The target is an LLM class flavin-dependent oxidoreductase from Actinomycetes, or possibly one domain of it: MPPVQVGLGVLRPRMAELAGELADVAITWLTPAAYLRDTVVPALRAGADKAGRAVPRVVVIVPVALTGTGREATELALASNAGHMQLPHYADMLGRSGIDVDMKADPEASGKALVGGDAFLFGDADELRGKFEAFTAAGVDEIVLNVTGVAMTEGPAAALRELETLLRLVDAA

The starting binder is a nanobody (VHH): DVQLVESGGGLVQPGGSLRLSCAASESISSFFFMAWYRQGPGEQRELVAVISRKGYPNYADSVKGRFTISRDNAKNMVYLLMSNLRPEDTAVYYCNRLYYGPWGQGTQVTVSS

The two are predicted to dock like this:
């Protein structure tokens, strides 16, 4: 029978501590690198120490797009993550990261905040490489790229091409 | 601030077609997303179709292959072409920017059986 690993989705510190106690893998979504460094990884370590075990492998799933003609970062971030920004636990996590969102008051400002806080990653190849390195420096073991913003605005063929380009960028790291 | 007026609803037989229109009071060319929603009797308003500024559409699973959203930025219009209509498509249909209020009056679509 192949070995089975337990992964837990982690957003806020209490669940991160639980993942440190119980899980082989901690999986996060829409979490900036600074939040992982300052909040999630320390909580994982505290939980692992309580249980006398190694800190879980940290996997981050990040929404991302490259710069391009006719692209607006805010549009892509809204396409990708407007739903998440309306959820209280995501708004709370983002607020802990210094990213203030209020989709009822101002959807465009919320999308801009998501990009400005590097919860949605946007940039040219060099800028994105630096942003990926920030995740590695924060203690992330694996980065999973999400191109839903491109898929929703330009279609699945464009999203596949985006992924191919981004994977070459990440593989070179 | 944007006034949106829906029209084109009516009574139609199952299998029939309708084209809904949404007239905007100001330019929609800078709006990232325009959407159609619907609300059936006793139901919550649900998203039906979305179209990006670049014209790429996305649909709820219940209407894929039957409905087509489009936008005409020059005329400040958004359209929903509904084909192969079913009784469960009976609802008031609303047009809006995705995630924005306020809501207009909507346009009633009734698919008789």
């Amino acid at each position: 029978m192949p070995p089975v690993q337990v992964g837990l989705g982690v957003l806020r510190p209490r669940m991160a501590e639980l993942a440190g106690e119980l899980a082989d893998v901690a999986i996060t979504w829409l979490t900036p690198a600074a939040y992982l460094r300052d909040t999630v990884v320390p909580a994982l370590r505290a939980g692992a120490d309580k249980a006398g075990r190694a800190v879980p492998r940290v996997v981050v799933i990040v929404p991302v797009a490259l710069t391009g003609t006719g692209r607006e970062a805010t549009e892509l971030a809204l396409a990708s993550n407007a739903g998440h920004m309306q959820l209280p636990h995501y708004a709370d996590m983002l607020g802990r990261s210094g990213i203030d969102v209020d989709m009822k008051a101002d959807p465009e400002a919320s999308g801009k905040a998501l990009v400005g806080g590097d919860a949605f990653l946007f940039g040219d190849a060099d800028e994105l490489r630096g942003k990926f390195e920030a995740f590695t420096a924060a203690g992330v073991d694996e980065i999973v790229l999400n191109v839903t913003g491109v898929a929703m605005t330009e279609g699945p063929a464009a999203a596949l091409r985006e992924l191919e380009t981004l994977l070459r960028l990440v593989d070179a790291a | 601030d944007v006034q949106l007026v829906e029209s084109g609803g009516g009574l139609v037989q199952p299998g029939g077609s309708l084209r809904l229109s949404c007239a905007a009071s100001e330019s929609i060319s800078s709006f990232f997303f325009m959407a159609w929603y619907r609300q059936g009797p006793g139901e919550q308003r649900e998203l039906v179709a979305v179209i990006s500024r670049k014209g790429y559409p996305n649909y709820a699973d219940s209407v894929k292959g039957r409905f087509t959203i489009s936008r005409d930025n020059a005329k400040n219009m958004v359209y929903l072409l509904m084909s192969n209509l079913r009784p469960e498509d009976t609802a008031v249909y609303y047009c809006n920017r995705l995630y924005y209020g306020p809501w207009g009056q909507g346009t009633q679509v009734t698919v008789s059986s």

The site is largely helical, comprising target residues T74 to Q86, P107 and E108, and A151 to P156, with loops around G70, M103 and G155. Glutamates lie among small and nonpolar side chains, and all three nanobody CDRs make contact. Numbering is sequential along each chain and follows no antibody scheme. All structures and binding effects described here are computed predictions, and none should be taken as an experimental result.

Trial 1 applies F32Y+S52A to the starting design. In CDR1, F32 lies against target residues E72, T74, E75, L78 and E108, while in CDR2, S52 hydrogen-bonds to the backbone of target T153. The variant ranks far higher and becomes the running best. Y32 keeps the ring contacts and adds a hydrogen bond to E72, whereas A52 only grazes E75 and T153, and binder K54 loses its salt bridge to target E154. The new hydroxyl plausibly suits this acidic surface, but neither mutation can be credited separately.

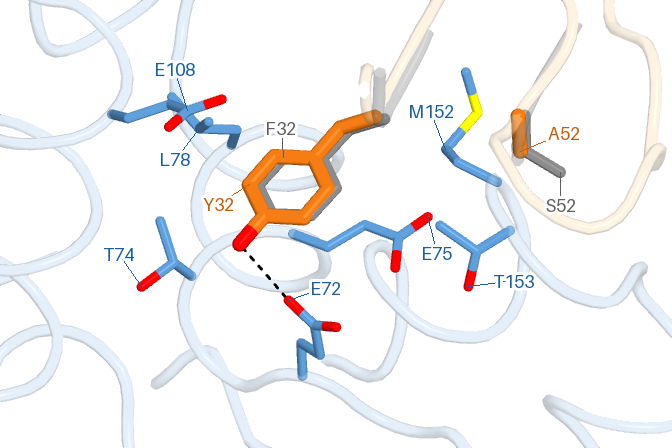
F32Y+S52A with target E72, T74, E75, L78, E108, M152 and T153, showing old side chains in gray, new ones in orange and target residues in blue. Here and below, any dashes link polar atoms that lie close in one sampled model; the text goes by what most predictions agree on, which may be fewer bonds.

Trial 2 makes Y56P in CDR2, where the tyrosine covers target T153, E154 and G155. This design ranks far lower than the running best. No reliable binding arrangement is predicted. Proline removes the broad aromatic surface and restricts the backbone, and either change could be responsible.

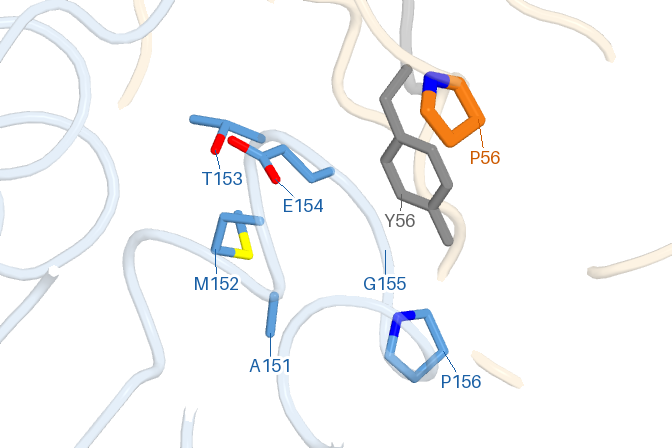
Y56P beside target A151 to P156.

Trial 3, R97T, replaces the CDR3 arginine that forms a salt bridge with target E108. The result is a far lower rank. T97 has no consistent partner, and although binder Y99 gains contact with target P107, Y32 leaves E108 and R53 loses its hydrogen bond to target G70 and its packing against E75. A short, neutral side chain probably cannot supply an anchor that also steadies the other loops.

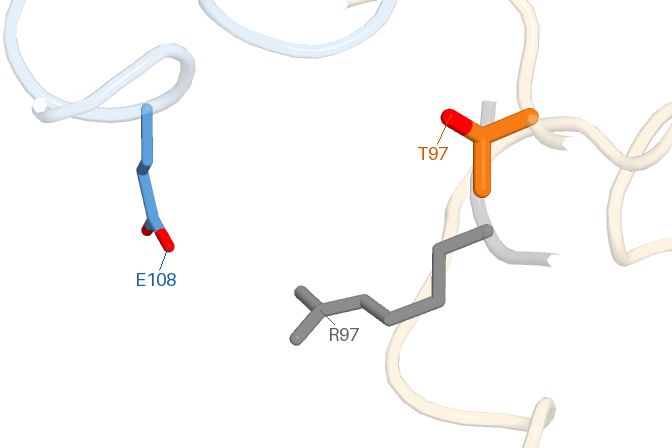
R97T with target E108.

Trial 4 adds a hydroxyl through F33Y, at a CDR1 ring that rests on target E75, A79 and T153. The variant ranks lower. Y33 hydrogen-bonds to the backbone of E75 and stays against A79, but no longer touches T153. The position may be poorly suited to a longer, more polar side chain, even one that finds a hydrogen bond.

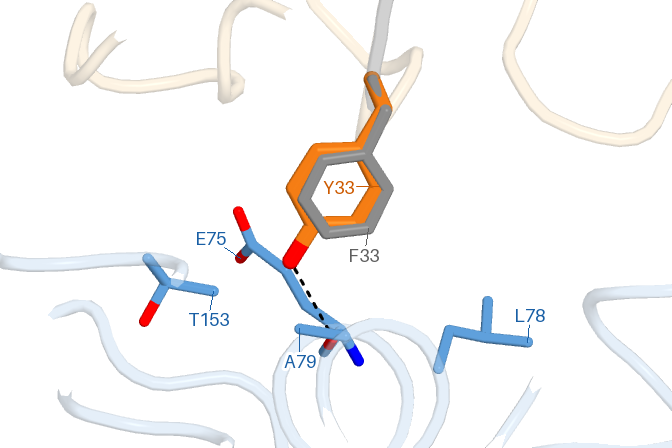
F33Y among target E75, L78, A79 and T153.

In trial 5, R53A shortens a CDR2 arginine that forms salt bridges with target E72 and E75 and a hydrogen bond to the backbone of G70. Against the running best, it ranks far lower. Only a faint contact with E75 remains, and the likely cost is the loss of both charge and reach at this acidic patch.

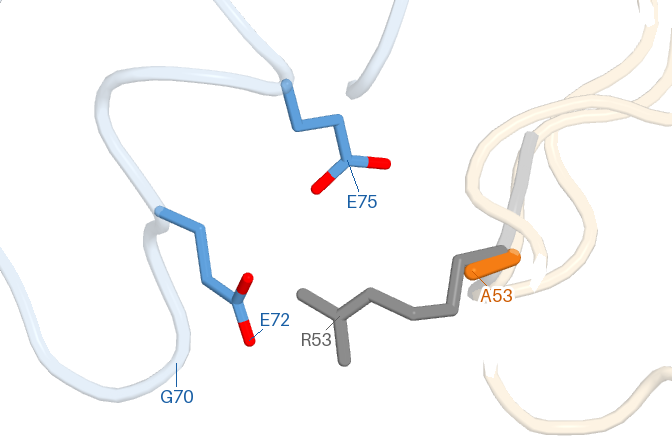
R53A with target G70, E72 and E75.

Trial 6 introduces Y100G in CDR3, removing a ring that sits on target P107. The design falls far below the running best. G100 makes no lasting contact, and binder R53 again loses its hydrogen bond to G70 and its packing against E75. Aromatic rings stack well on proline, so losing this one, along with the added flexibility of glycine, may unsettle the whole interface.

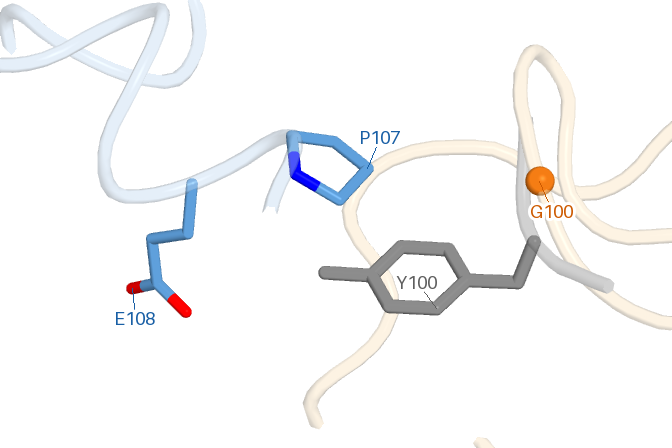
Y100G near target P107 and E108.

Trial 7 returns to the arginine paired with target E108, this time with R97N. It ranks far lower. N97 finds no stable contact. Binder Y99 picks up target L78 and P107, but Y32 loses packing against E72 and E108, and F33 against E75. Taken with R97T, this suggests that polarity alone cannot replace a long, positively charged side chain.

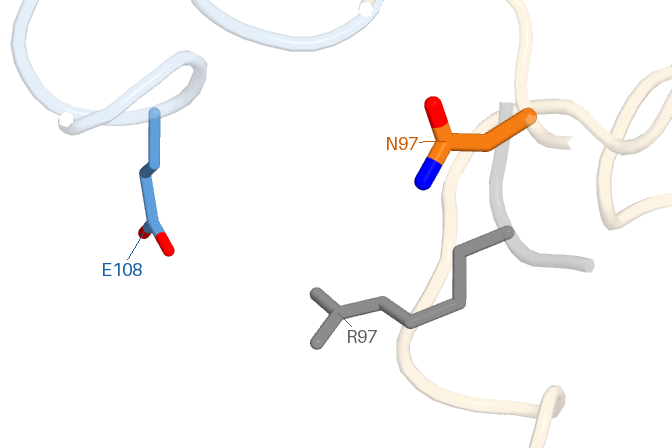
R97N with target E108.

Trial 8 is Y32N, which replaces the tyrosine that hydrogen-bonds to target E72 and spreads over T74, E75, L78 and E108. A far lower ranking follows. The complex cannot be modelled with confidence. Asparagine can donate hydrogen bonds but covers much less surface, so the breadth of the ring probably matters.

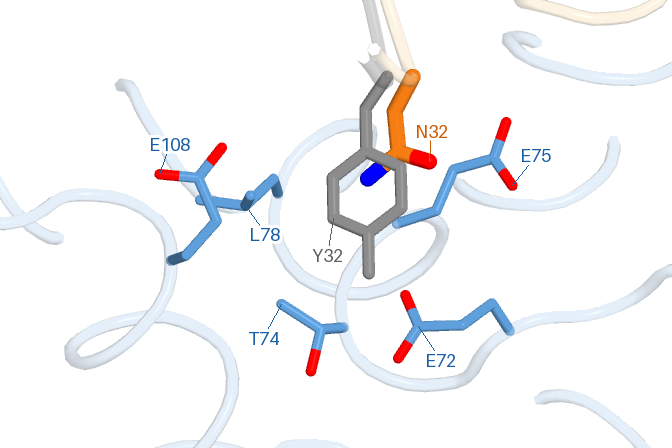
Y32N with target E72, T74, E75, L78 and E108.

Trial 9 combines Y56S+Y100H, altering the tyrosines that lie on target T153 to G155 and on P107, respectively. The pair ranks far lower. The binder's placement is too uncertain to assign new contacts. Both replacements are smaller and more polar, which may weaken packing on both sides of the site, though their effects cannot be separated.

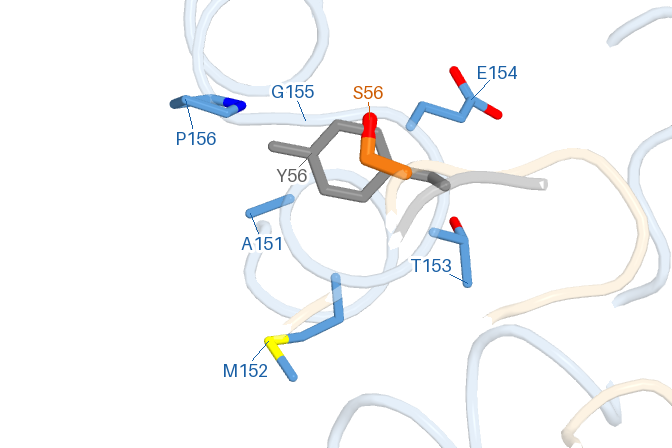
Y56S beside target A151 to P156, with the variant laid onto the earlier design's pose.

Trial 10 makes R53H+Y56T in CDR2, changing the arginine that engages target G70, E72 and E75 and the tyrosine over T153 to G155. This variant also ranks far lower, and no dependable complex emerges. Histidine is shorter than arginine and mostly neutral, while threonine lacks a ring, so either could account for the decline.

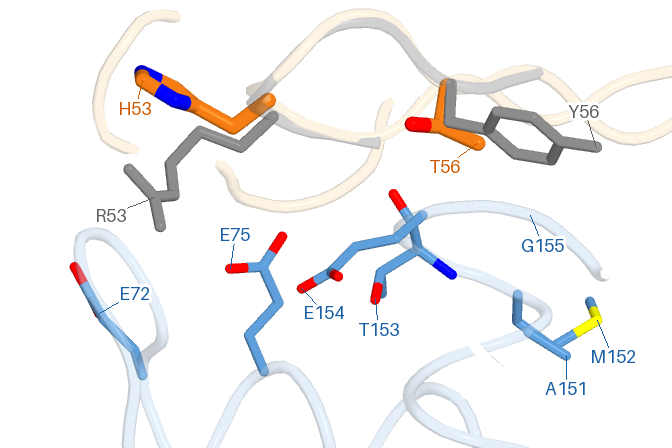
R53H+Y56T with target E72, E75 and A151 to G155, the variant laid onto the earlier design's pose.

In trial 11, K54Y replaces a CDR2 lysine that rests against target G70. The design ranks lower than the running best. Y54 hardly reaches G70, and neighbouring binder R53 loses its packing against E75. A rigid, neutral ring seems less suitable than a flexible positive side chain beside this loop and the nearby target E154.

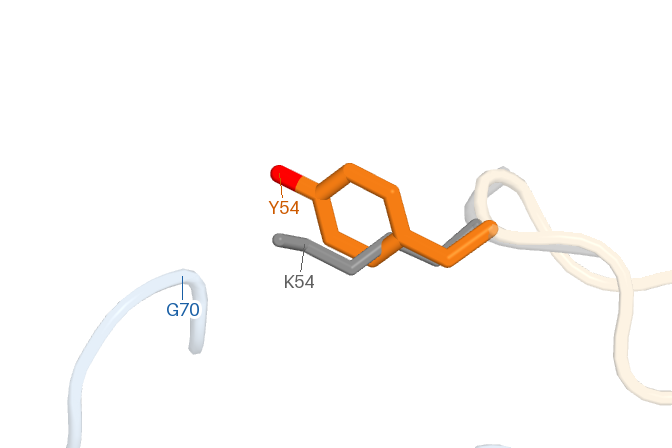
K54Y with target G70.

Trial 12 pairs Y56V+Y99L. Y56 covers target T153 to G155, and Y99, in CDR3, contacts target A82 and M103. The rank is far lower, with no trustworthy placement of the binder. Aliphatic side chains may be unable to replace these flat rings. However, every variant lacking Y56 has fared similarly, so the trial says little about Y99 itself.

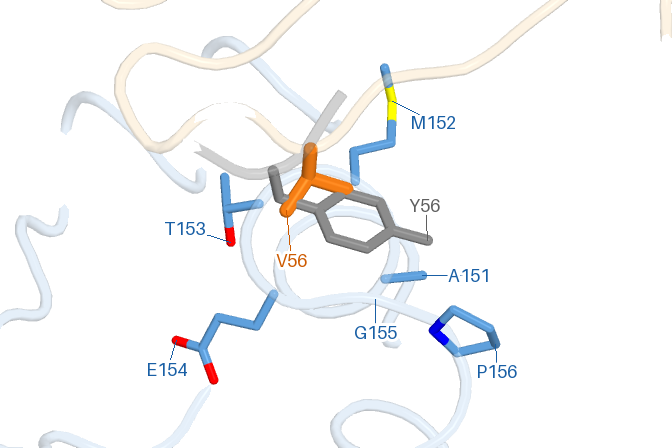
Y56V beside target A151 to P156.

Trial 13 applies Y32L+Y100F, changing the tyrosine spread between target E72 and E108 and the one on P107. Together they rank far lower. The modelled binder shifts: L32 lies against target E75, L76 and T153, with a backbone hydrogen bond to E75, while F100 moves to L78 and E108 and Y99 also meets L78. Binder R53 loses its salt bridge to E72, as does R97 to E108. The new packing apparently does not compensate, although which mutation drives the shift is unknown.

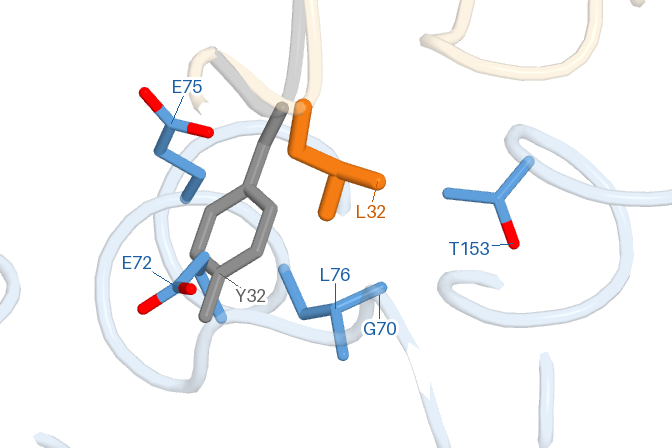
Y32L with target G70, E72, E75, L76 and T153, the old binder laid onto the new pose.

Trial 14 revisits the lysine against target G70 with K54R. The variant ranks higher and is carried forward as the running best. R54 keeps the G70 contact and reaches target E154, packing against it and forming a salt bridge. Arginine's longer reach and broader charged group probably outweigh its closeness to the like charge of target R71.

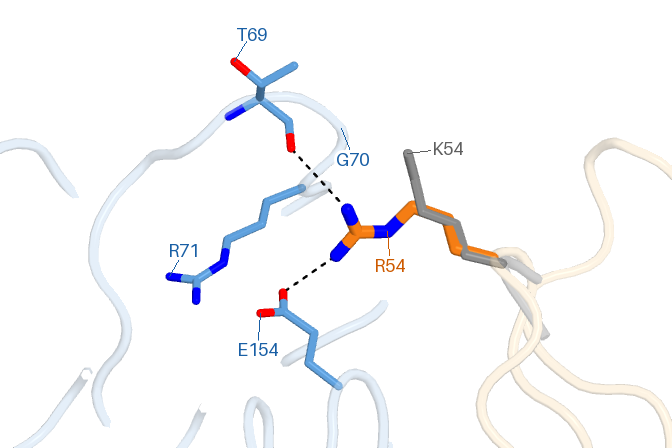
K54R with target T69, G70, R71 and E154.

Trial 15 makes F33L, replacing the ring on target E75, A79 and T153. This design ranks higher and takes over as the running best. L33 gives up T153 and settles against E75, L78 and A79. Binder Y56 gains contact with target M152, and R97 adds a salt bridge to target D106. Meanwhile, Y32 loses its hydrogen bond to E72, and R53 exchanges its salt bridge and packing with E75 for a backbone hydrogen bond. Since Y33 also lost T153 yet ranked lower, the likelier distinction is that compact, nonpolar leucine fits the helix better.

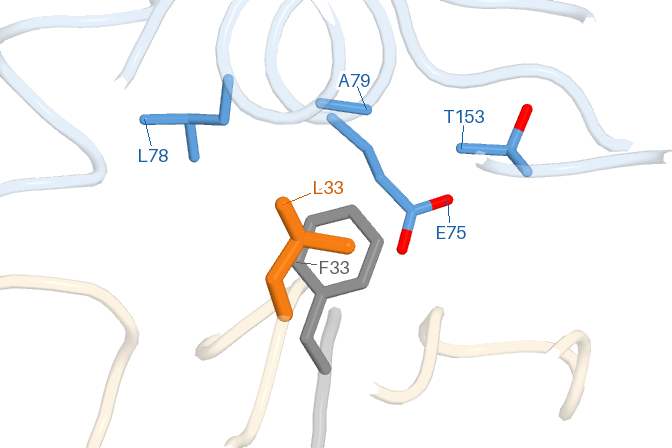
F33L among target E75, L78, A79 and T153.

Trial 16 introduces S30Y+N58M. S30, in CDR1, only brushes target E108, while N58, in CDR2, lies against target M152 and hydrogen-bonds to its backbone. The combination ranks far lower and yields no convincing complex. Methionine cannot reproduce the asparagine's hydrogen bond, and a bulky tyrosine might crowd the interface, but neither explanation is tested alone.

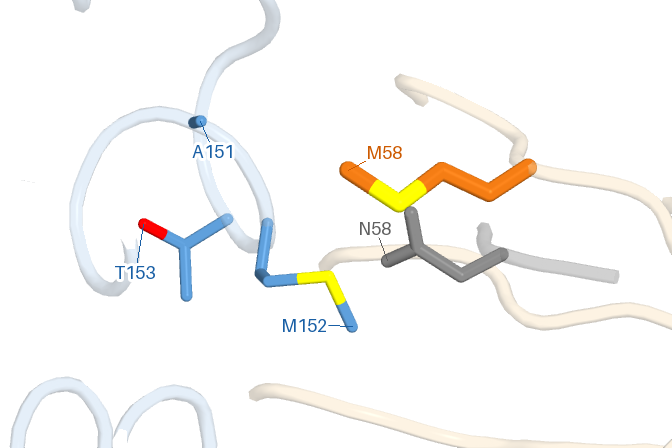
N58M beside target A151, M152 and T153.

The best design overall is that of trial 15, which carries F32Y+F33L+S52A+K54R and ranks far higher than the start: DVQLVESGGGLVQPGGSLRLSCAASESISSFYLMAWYRQGPGEQRELVAVIARRGYPNYADSVKGRFTISRDNAKNMVYLLMSNLRPEDTAVYYCNRLYYGPWGQGTQVTVSS

Its interface is predicted with confidence, though some details differ from the earlier models. R53 hydrogen-bonds to target G70 and E75 and R54 to the backbone of target T69 and G70, with neither retaining a salt bridge. In CDR3, L98 touches target A82, Y99 extends to G83 and Q86, Y100 covers A105 and P107, and G101 pairs backbone to backbone with K104.

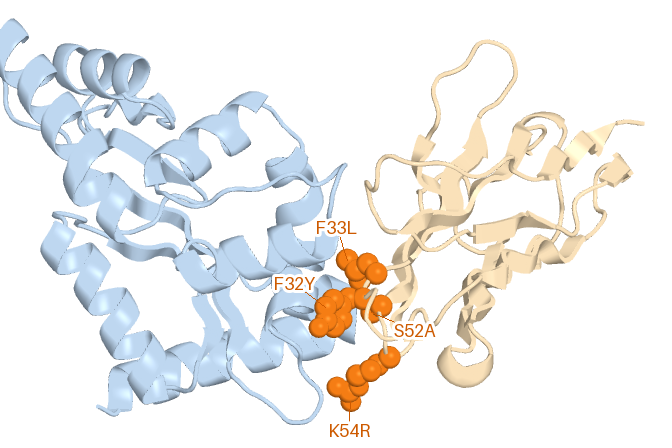
The whole final complex, with the target in pale blue, the binder in pale orange and side chains that differ from the start as orange spheres.

For this target, the predictions favor broad aromatic side chains at binder positions 32, 56 and 100, lying respectively across the target's E72 to L78 stretch, along M152 to G155 and on P107. Position 33 does best with a compact hydrophobic residue against target L78 and A79. Arginine is preferred at 97, facing target D106 and E108, and at 53 and 54, beside the G70 loop and its neighbouring glutamates, where backbone hydrogen bonding may matter as well as charge. A52, N58 and Y99 are reasonable to keep, although none is tested in isolation. The changes to avoid are shrinking the tyrosines at 32, 56 and 100, neutralizing positions 53, 54 or 97, and adding polar bulk at 33, where an extra hydrogen bond does not bring better predicted binding.